Scientist: The target is a high-potential iron-sulfur protein from Pseudomonadota: MKPSRRIWLKNVAAGLAAAPWLARSAFAQAKASKEAMKYQDQPKDGQRCDTCTQFDPGAKPGAQGTCKVVDGPISPSGWCIAYVKKS

The starting binder is this nanobody: QVQLVESGGGLVQAGGSLRLSCTASGRTSSIDIYAWFRQAPGKEREFLATVSVSSGSAYYMDSVKGRFTISRDKGKNTVYLQMDSLKPEDTAVYYCTAIEDDDDPPAYWGQGTQVTVSS

Folding the sequences together gives this model.
């Protein structure tokens, strides 16, 4: 069996792959390392993760949560360079 | 102590491109990362992108990913921001920053360079 000539049908799909950046942005972006984003477990100048739009809290108050930007467990009292104050 | 000077700002039409530069001087051997921020009138300062001095690895916020490219020249102590497909909402003062490889280090900031994108 030779499935090789079904290729002409996929020419329509090839046009959709013209922007590889768009294809990757359709899914969750890979997170940065703590080192890359200068993450620290203490606040910086009154900024802290639990007041940041990027922070997703843990199950209990004060528990470690996650961040949309930085990989790994995140202290609610921490900070990184991507800090964005909640409005 | 580290001093940072931005350059390359100016007026550009929408859809155009601009390249910003930022040169560090002083005690530059301890710099771990460079980053770019911007601040539009009446808005909070916005983090855009960061690059590792040692590896050249970069991270981009979604607002600029695919349009902006951060890079550095380690030998010249310089960070760049290539800005493509510029939009009027990219109008802001652009700041470079440097952060040392230390525990809870201070960030160093430039004075900023104005970018204005007209339609």
């Amino acid at each position: 069996m030779k499935p090789s000539r079904r290729i002409w049908l996929k020419n329509v799909a090839a046009g959709l792959a013209a922007a590889p950046w768009l294809a990757r942005s359709a899914f969750a972006q890979a997170k940065a390392s703590k080192e890359a984003m200068k993450y620290q477990d203490q606040p910086k100048d009154g900024q802290r993760c639990d007041t940041c739009t990027q922070f997703d809290p843990g199950a209990k108050p004060g528990a470690q949560g996650t961040c949309k930007v930085v990989d790994g467990p995140i202290s609610p009292s921490g900070w990184c360079i991507a800090y964005v104050k909640k409005s | 102590q580290v001093q940072l000077v931005e350059s390359g700002g100016g007026l550009v039409q929408a859809g155009g491109s601009l390249r910003l530069s930022c040169t560090a001087s002083g005690r530059t051997s301890s710099i771990d990362i460079y980053a770019w921020f911007r601040q539009a009138p009446g808005k909070e300062r916005e983090f855009l992108a960061t690059v590792s001095v040692s590896s050249g690895s970069a991270y981009y916020m979604d607002s600029v990913k695919g349009r902006f490219t951060i890079s550095r020249d380690k030998g010249k102590n310089t960070v760049y921001l290539q800005m493509d497909s510029l939009k009027p909402e990219d109008t802001a003062v652009y700041y470079c920053t440097a952060i040392e490889d230390d525990d809870d280090p201070p960030a160093y900031w430039g004075q900023g360079t104005q970018v204005t994108v007209s339609s």

Where does it sit?

Colleague: Its Y59 and F47 cover a largely nonpolar patch spanning target A32, M37, V69, I81 and A82, while its D32 and D104 form salt bridges with target K38 and K44. Numbering is sequential along each chain, not an antibody scheme. Structures and outcomes alike are computed, not measured.

Scientist: With that design as the template, does binding rise after T50I/Y59F/D104Y?

Colleague: No, it is predicted to fall sharply. I50 gains packing on target M37 and I81, but the pose shifts, F59 loses target Q29 and M37, and uncharged Y104 cannot keep the salt bridge to target K44.

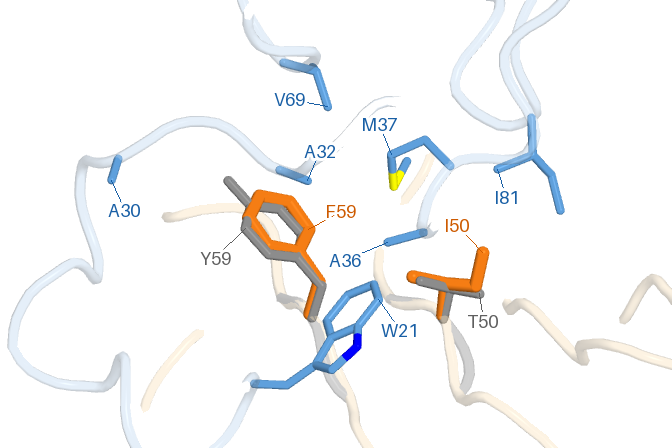
Y59F and T50I near target M37, V69 and I81, with old side chains gray, new ones orange and target residues blue. Here and below, any dashes link polar atoms that lie close in one sampled model; the text goes by what most predictions agree on, which may be fewer bonds.

Scientist: Is A35F/I99Q/D101E positive, negative or null for affinity?

Colleague: Strongly negative by prediction, with no reliable pose. Binder A35 and I99 both face target I81, so added bulk or polarity there may be responsible.

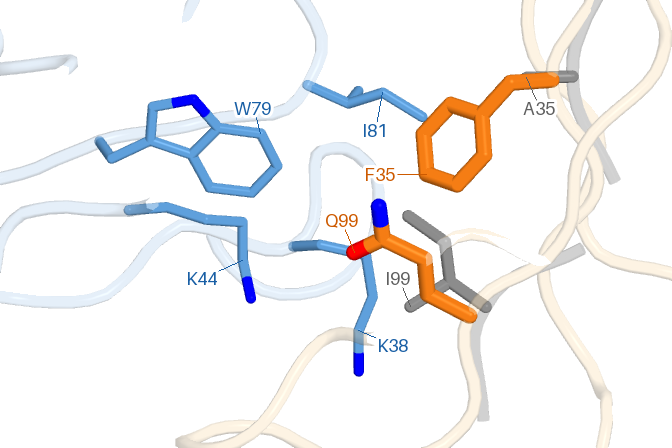
I99Q and A35F overlaid on the template's pose, near target K38 and I81.

Scientist: Does A35N/Y59N/D104M hold the target more tightly?

Colleague: Seemingly not; its modelled grip loosens greatly and its placement is uncertain. It gives up both the CDR2 tyrosine's broad packing and the charge paired with target K44.

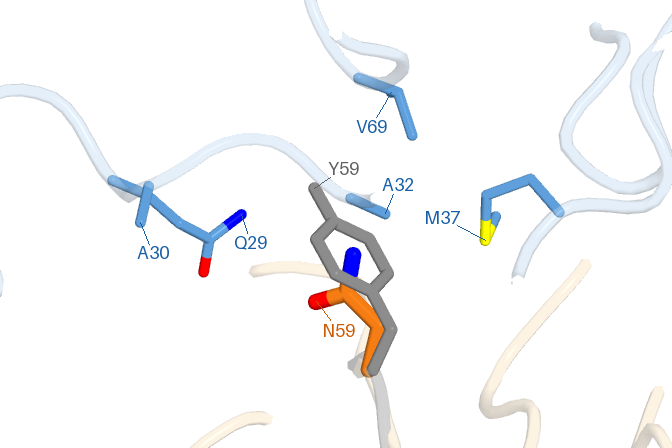
Y59N overlaid on the template's pose, near target A32, M37 and V69.

Scientist: Is binding impaired by D103N?

Colleague: No, predicted binding is preserved. This CDR3 aspartate only grazes target Q42, and asparagine makes no lasting contact, so the charge seems dispensable.

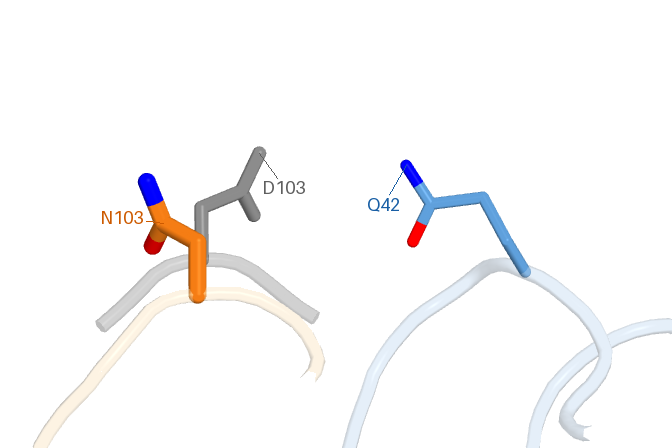
D103N beside target Q42.

Scientist: Does binding rise after A35T?

Colleague: No, it is predicted to fall. Either side chain only brushes target I81, but binder F37 trades I81 for target V84, and binder I99 and E100 lose target K38. New hydrogen bonds to target S87 don't compensate. A branched, polar residue may fit poorly here.

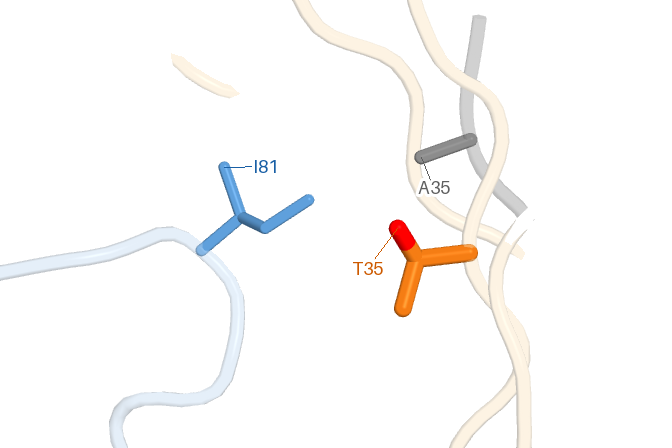
A35T beside target I81.

Scientist: How would you rate I33V/A107Q?

Colleague: Positive, the prediction says, so this becomes the template. In CDR1, V33 keeps target K38 and adds I81. In CDR3, the longer Q107 reaches target W79, where alanine had no stable contact. Either mutation could be responsible.

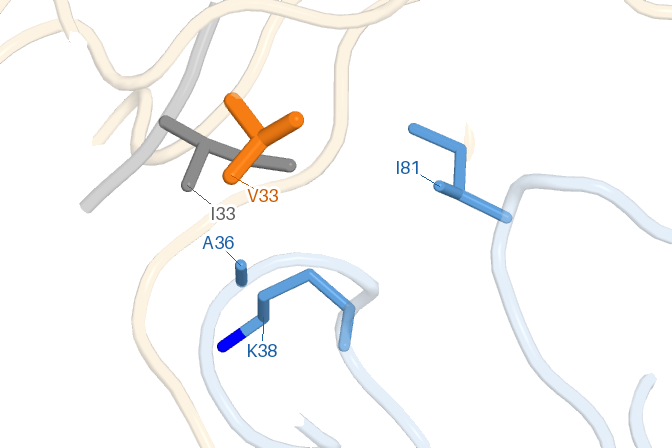
I33V near target A36, K38 and I81.

Scientist: Does the S54R variant grip more tightly?

Colleague: Seemingly not; its modelled grip stays similar. Neither serine nor arginine at this CDR2 position engages the target.

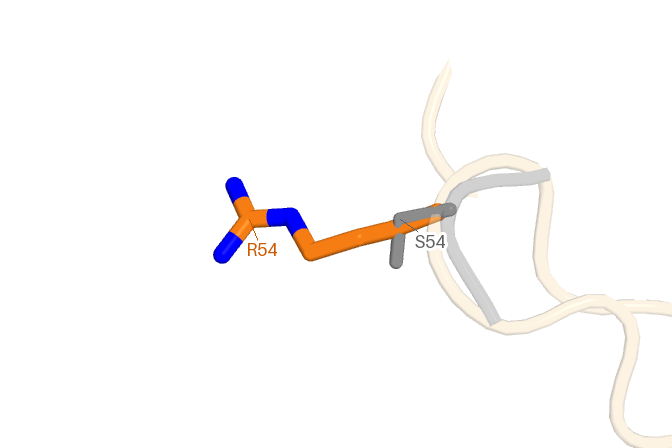
S54R, with no target residue close enough to draw.

Scientist: Is binding impaired by V33I/Y59R?

Colleague: Yes, severely, in the prediction. I33 keeps the valine's partners, whereas R59 loses target K31 and V69, retaining only A32. That points to arginine being a poor substitute for the ring.

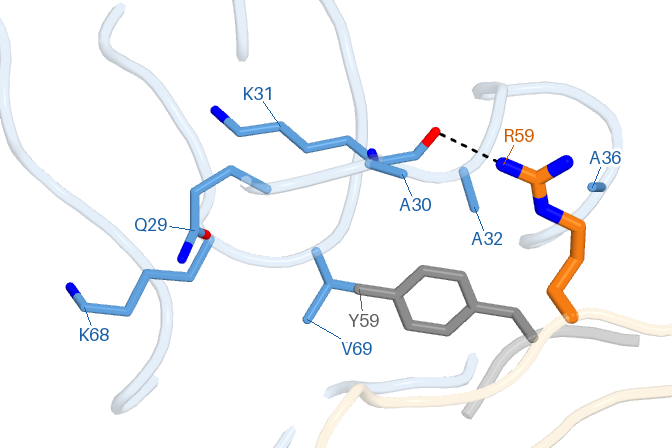
Y59R near target K31, A32 and V69.

Scientist: Does binding rise after P105S?

Colleague: Yes, it is predicted to rise, and the template takes S105. The backbone hydrogen bond to target K44 survives and binder D103 adds another, although binder D101 and D104 lose target K38 and Q40, respectively. Removing proline may let CDR3 settle better against K44.

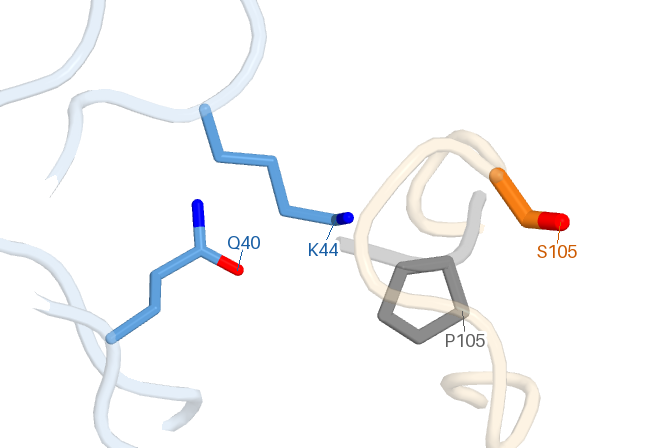
P105S near target Q40 and K44.

Scientist: What is your rating for A35M/Y59S/P106D?

Colleague: Strongly negative by prediction, without a dependable pose. In the template, Y59 hydrogen-bonds to target Q29 and the A30 backbone while covering M37 and V69, a span serine cannot match. M35 may also crowd target I81; binder P106 was only peripheral.

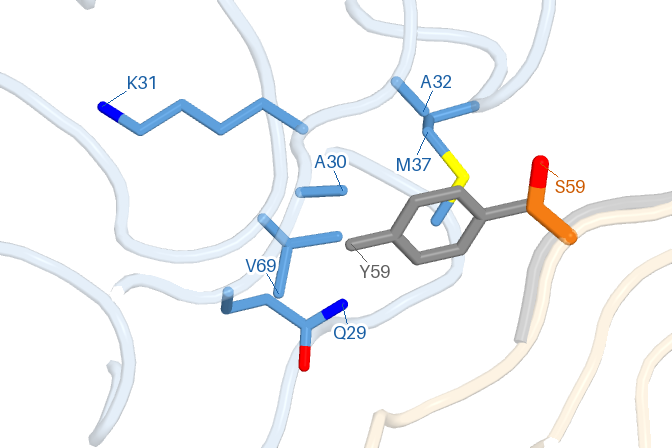
Y59S overlaid on the template's pose, near target Q29, A30, M37 and V69.

Scientist: Does D103G hold on more tightly?

Colleague: Seemingly not; the computed grip is similar. The bond to target K44 uses the binder's backbone, which glycine still supplies.

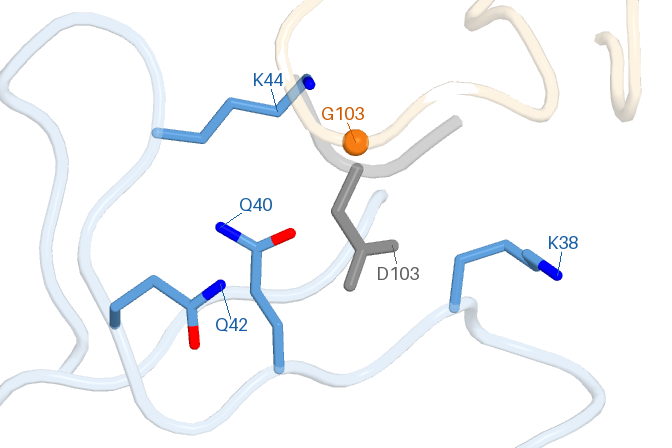
D103G near target Q40, Q42 and K44.

Scientist: Does T50L/Y59K/D103Y impair binding?

Colleague: Yes, heavily, by prediction, and no convincing pose emerges. Binder T50 and Y59 both rested on target M37, so a larger residue and a lysine may disrupt that patch. The part played by Y103 is unclear.

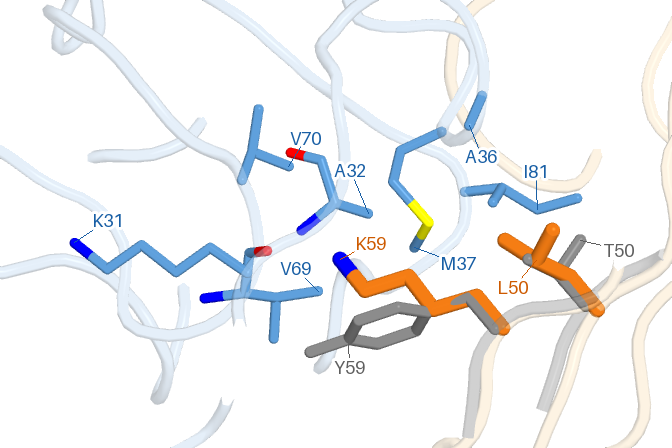
Y59K and T50L overlaid on the template's pose, near target M37, V69 and I81.

Scientist: Does binding rise after D32I/Y59R/D103T?

Colleague: No, it is predicted to drop steeply. I32 still touches target K38 but cannot form the salt bridge. R59 loses the tyrosine's hydrogen bonds and its contact with target V69. T103 keeps the backbone bond, making it the least likely cause.

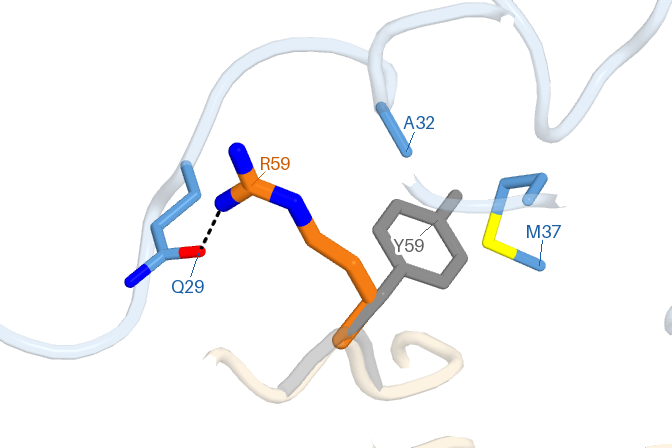
Y59R near target Q29, A32 and M37, with the old binder overlaid on the new pose.

Scientist: How does D32S/T50D/S105R rate?

Colleague: Strongly negative in the prediction, with no trustworthy pose. It removes a salt bridge to target K38, puts a charge against nonpolar target M37, and brings arginine near positive target K44. Any of these could hurt.

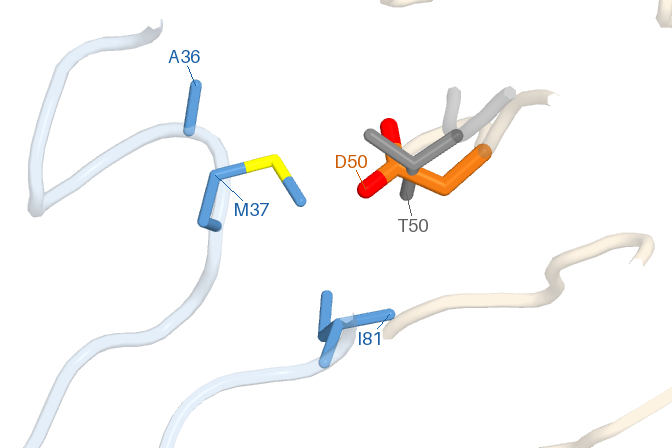
T50D near target A36, M37 and I81.

Scientist: Does V33D/I99V/D103P hold on more tightly?

Colleague: Seemingly yes; predicted binding improves, making this the template. D33 stays against target K38, now with a complementary charge. V99 keeps target K38 and I81 but loses W79. P103 retains the bond to target K44 and adds packing and a backbone bond to Q40, perhaps by shaping the loop. The credit cannot be divided.

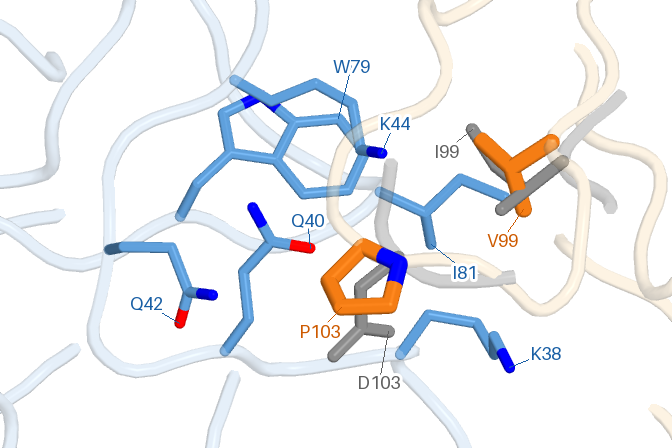
I99V and D103P near target K38, Q40, K44 and I81.

Scientist: Is binding impaired by D33S/D104I?

Colleague: No, it is predicted to be preserved. S33 loosens contact with target K38, while binder position 104 is marginal before and after. New bonds from binder D102 and Q107 to target K44 and I81 may offset the losses.

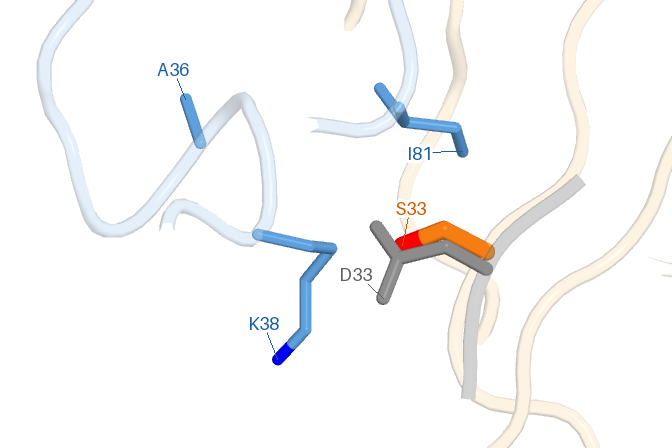
D33S near target A36, K38 and I81.

Scientist: Does binding rise after Y34F/V99P/D101R?

Colleague: No, predicted binding stays flat. F34, like the tyrosine, skims target I81, and P99 keeps I81 while trading target K38 for K44 and W79. R101 loses the salt bridge to K38, but binder D33 forms one, possibly compensating.

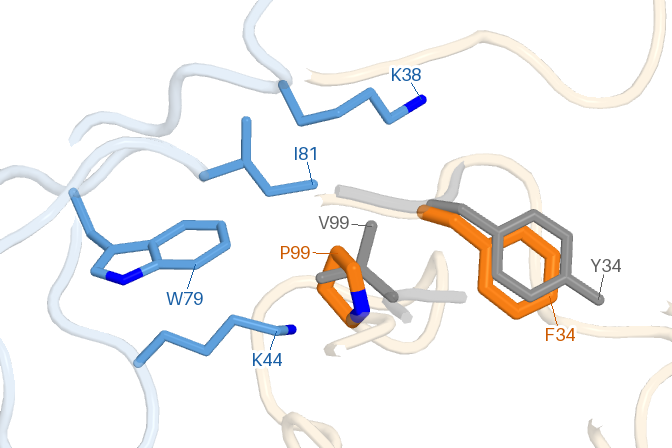
V99P and Y34F near target K38, K44, W79 and I81.

Scientist: How would you rate D32A/D33L?

Colleague: Null, by prediction. Binder A32 gives up its salt bridge to target K38, while L33 packs against target M37, K38 and I81. Nonpolar contact may be replacing the charge pair.

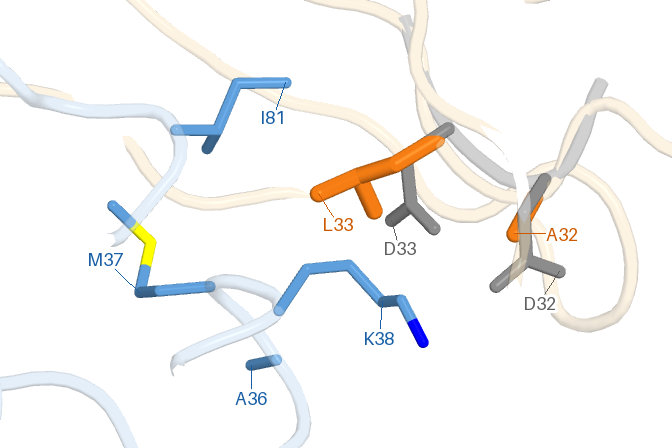
D33L and D32A near target M37, K38 and I81.

Scientist: Which design comes out best overall?

Colleague: The one carrying I33D/I99V/D103P/P105S/A107Q, with a confidently modelled interface and far better predicted binding than the start: QVQLVESGGGLVQAGGSLRLSCTASGRTSSIDDYAWFRQAPGKEREFLATVSVSSGSAYYMDSVKGRFTISRDKGKNTVYLQMDSLKPEDTAVYYCTAVEDDPDSPQYWGQGTQVTVSS

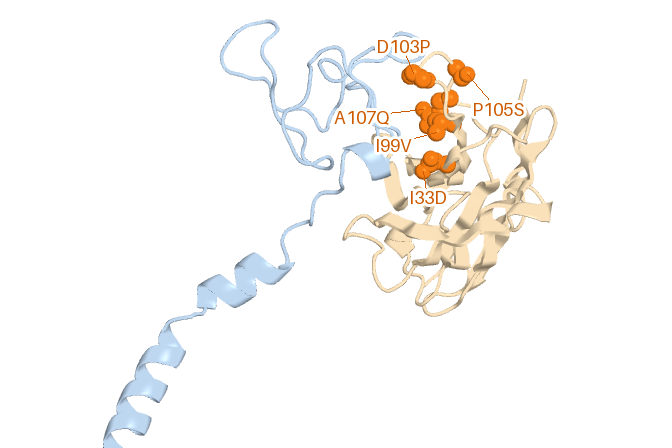
The final complex, with target pale blue, binder pale orange and side chains changed from the start as orange spheres.

Scientist: What does this target want from a binder?

Colleague: The predictions favor tyrosine at binder position 59, its ring covering target A32, M37 and V69, with hydrogen bonds to Q29 and A30. Every candidate replacing it fares far worse, though none changes it alone. Around target M37, I81 and A82, they favor the binder's framework F37 and F47, small A35 and T50, and a nonpolar residue at 99.

Target K38 suits nearby binder acids at 32, 33 and 101, though none looks individually essential. Target Q40 and K44 take CDR3 backbone bonds, with S105 the only gain traced to a single mutation and P103 part of another. Binder Q107 adds contact with target W79.

The predictions argue against replacing Y59, enlarging A35 and, less certainly, adding bulk or charge at binder position 50.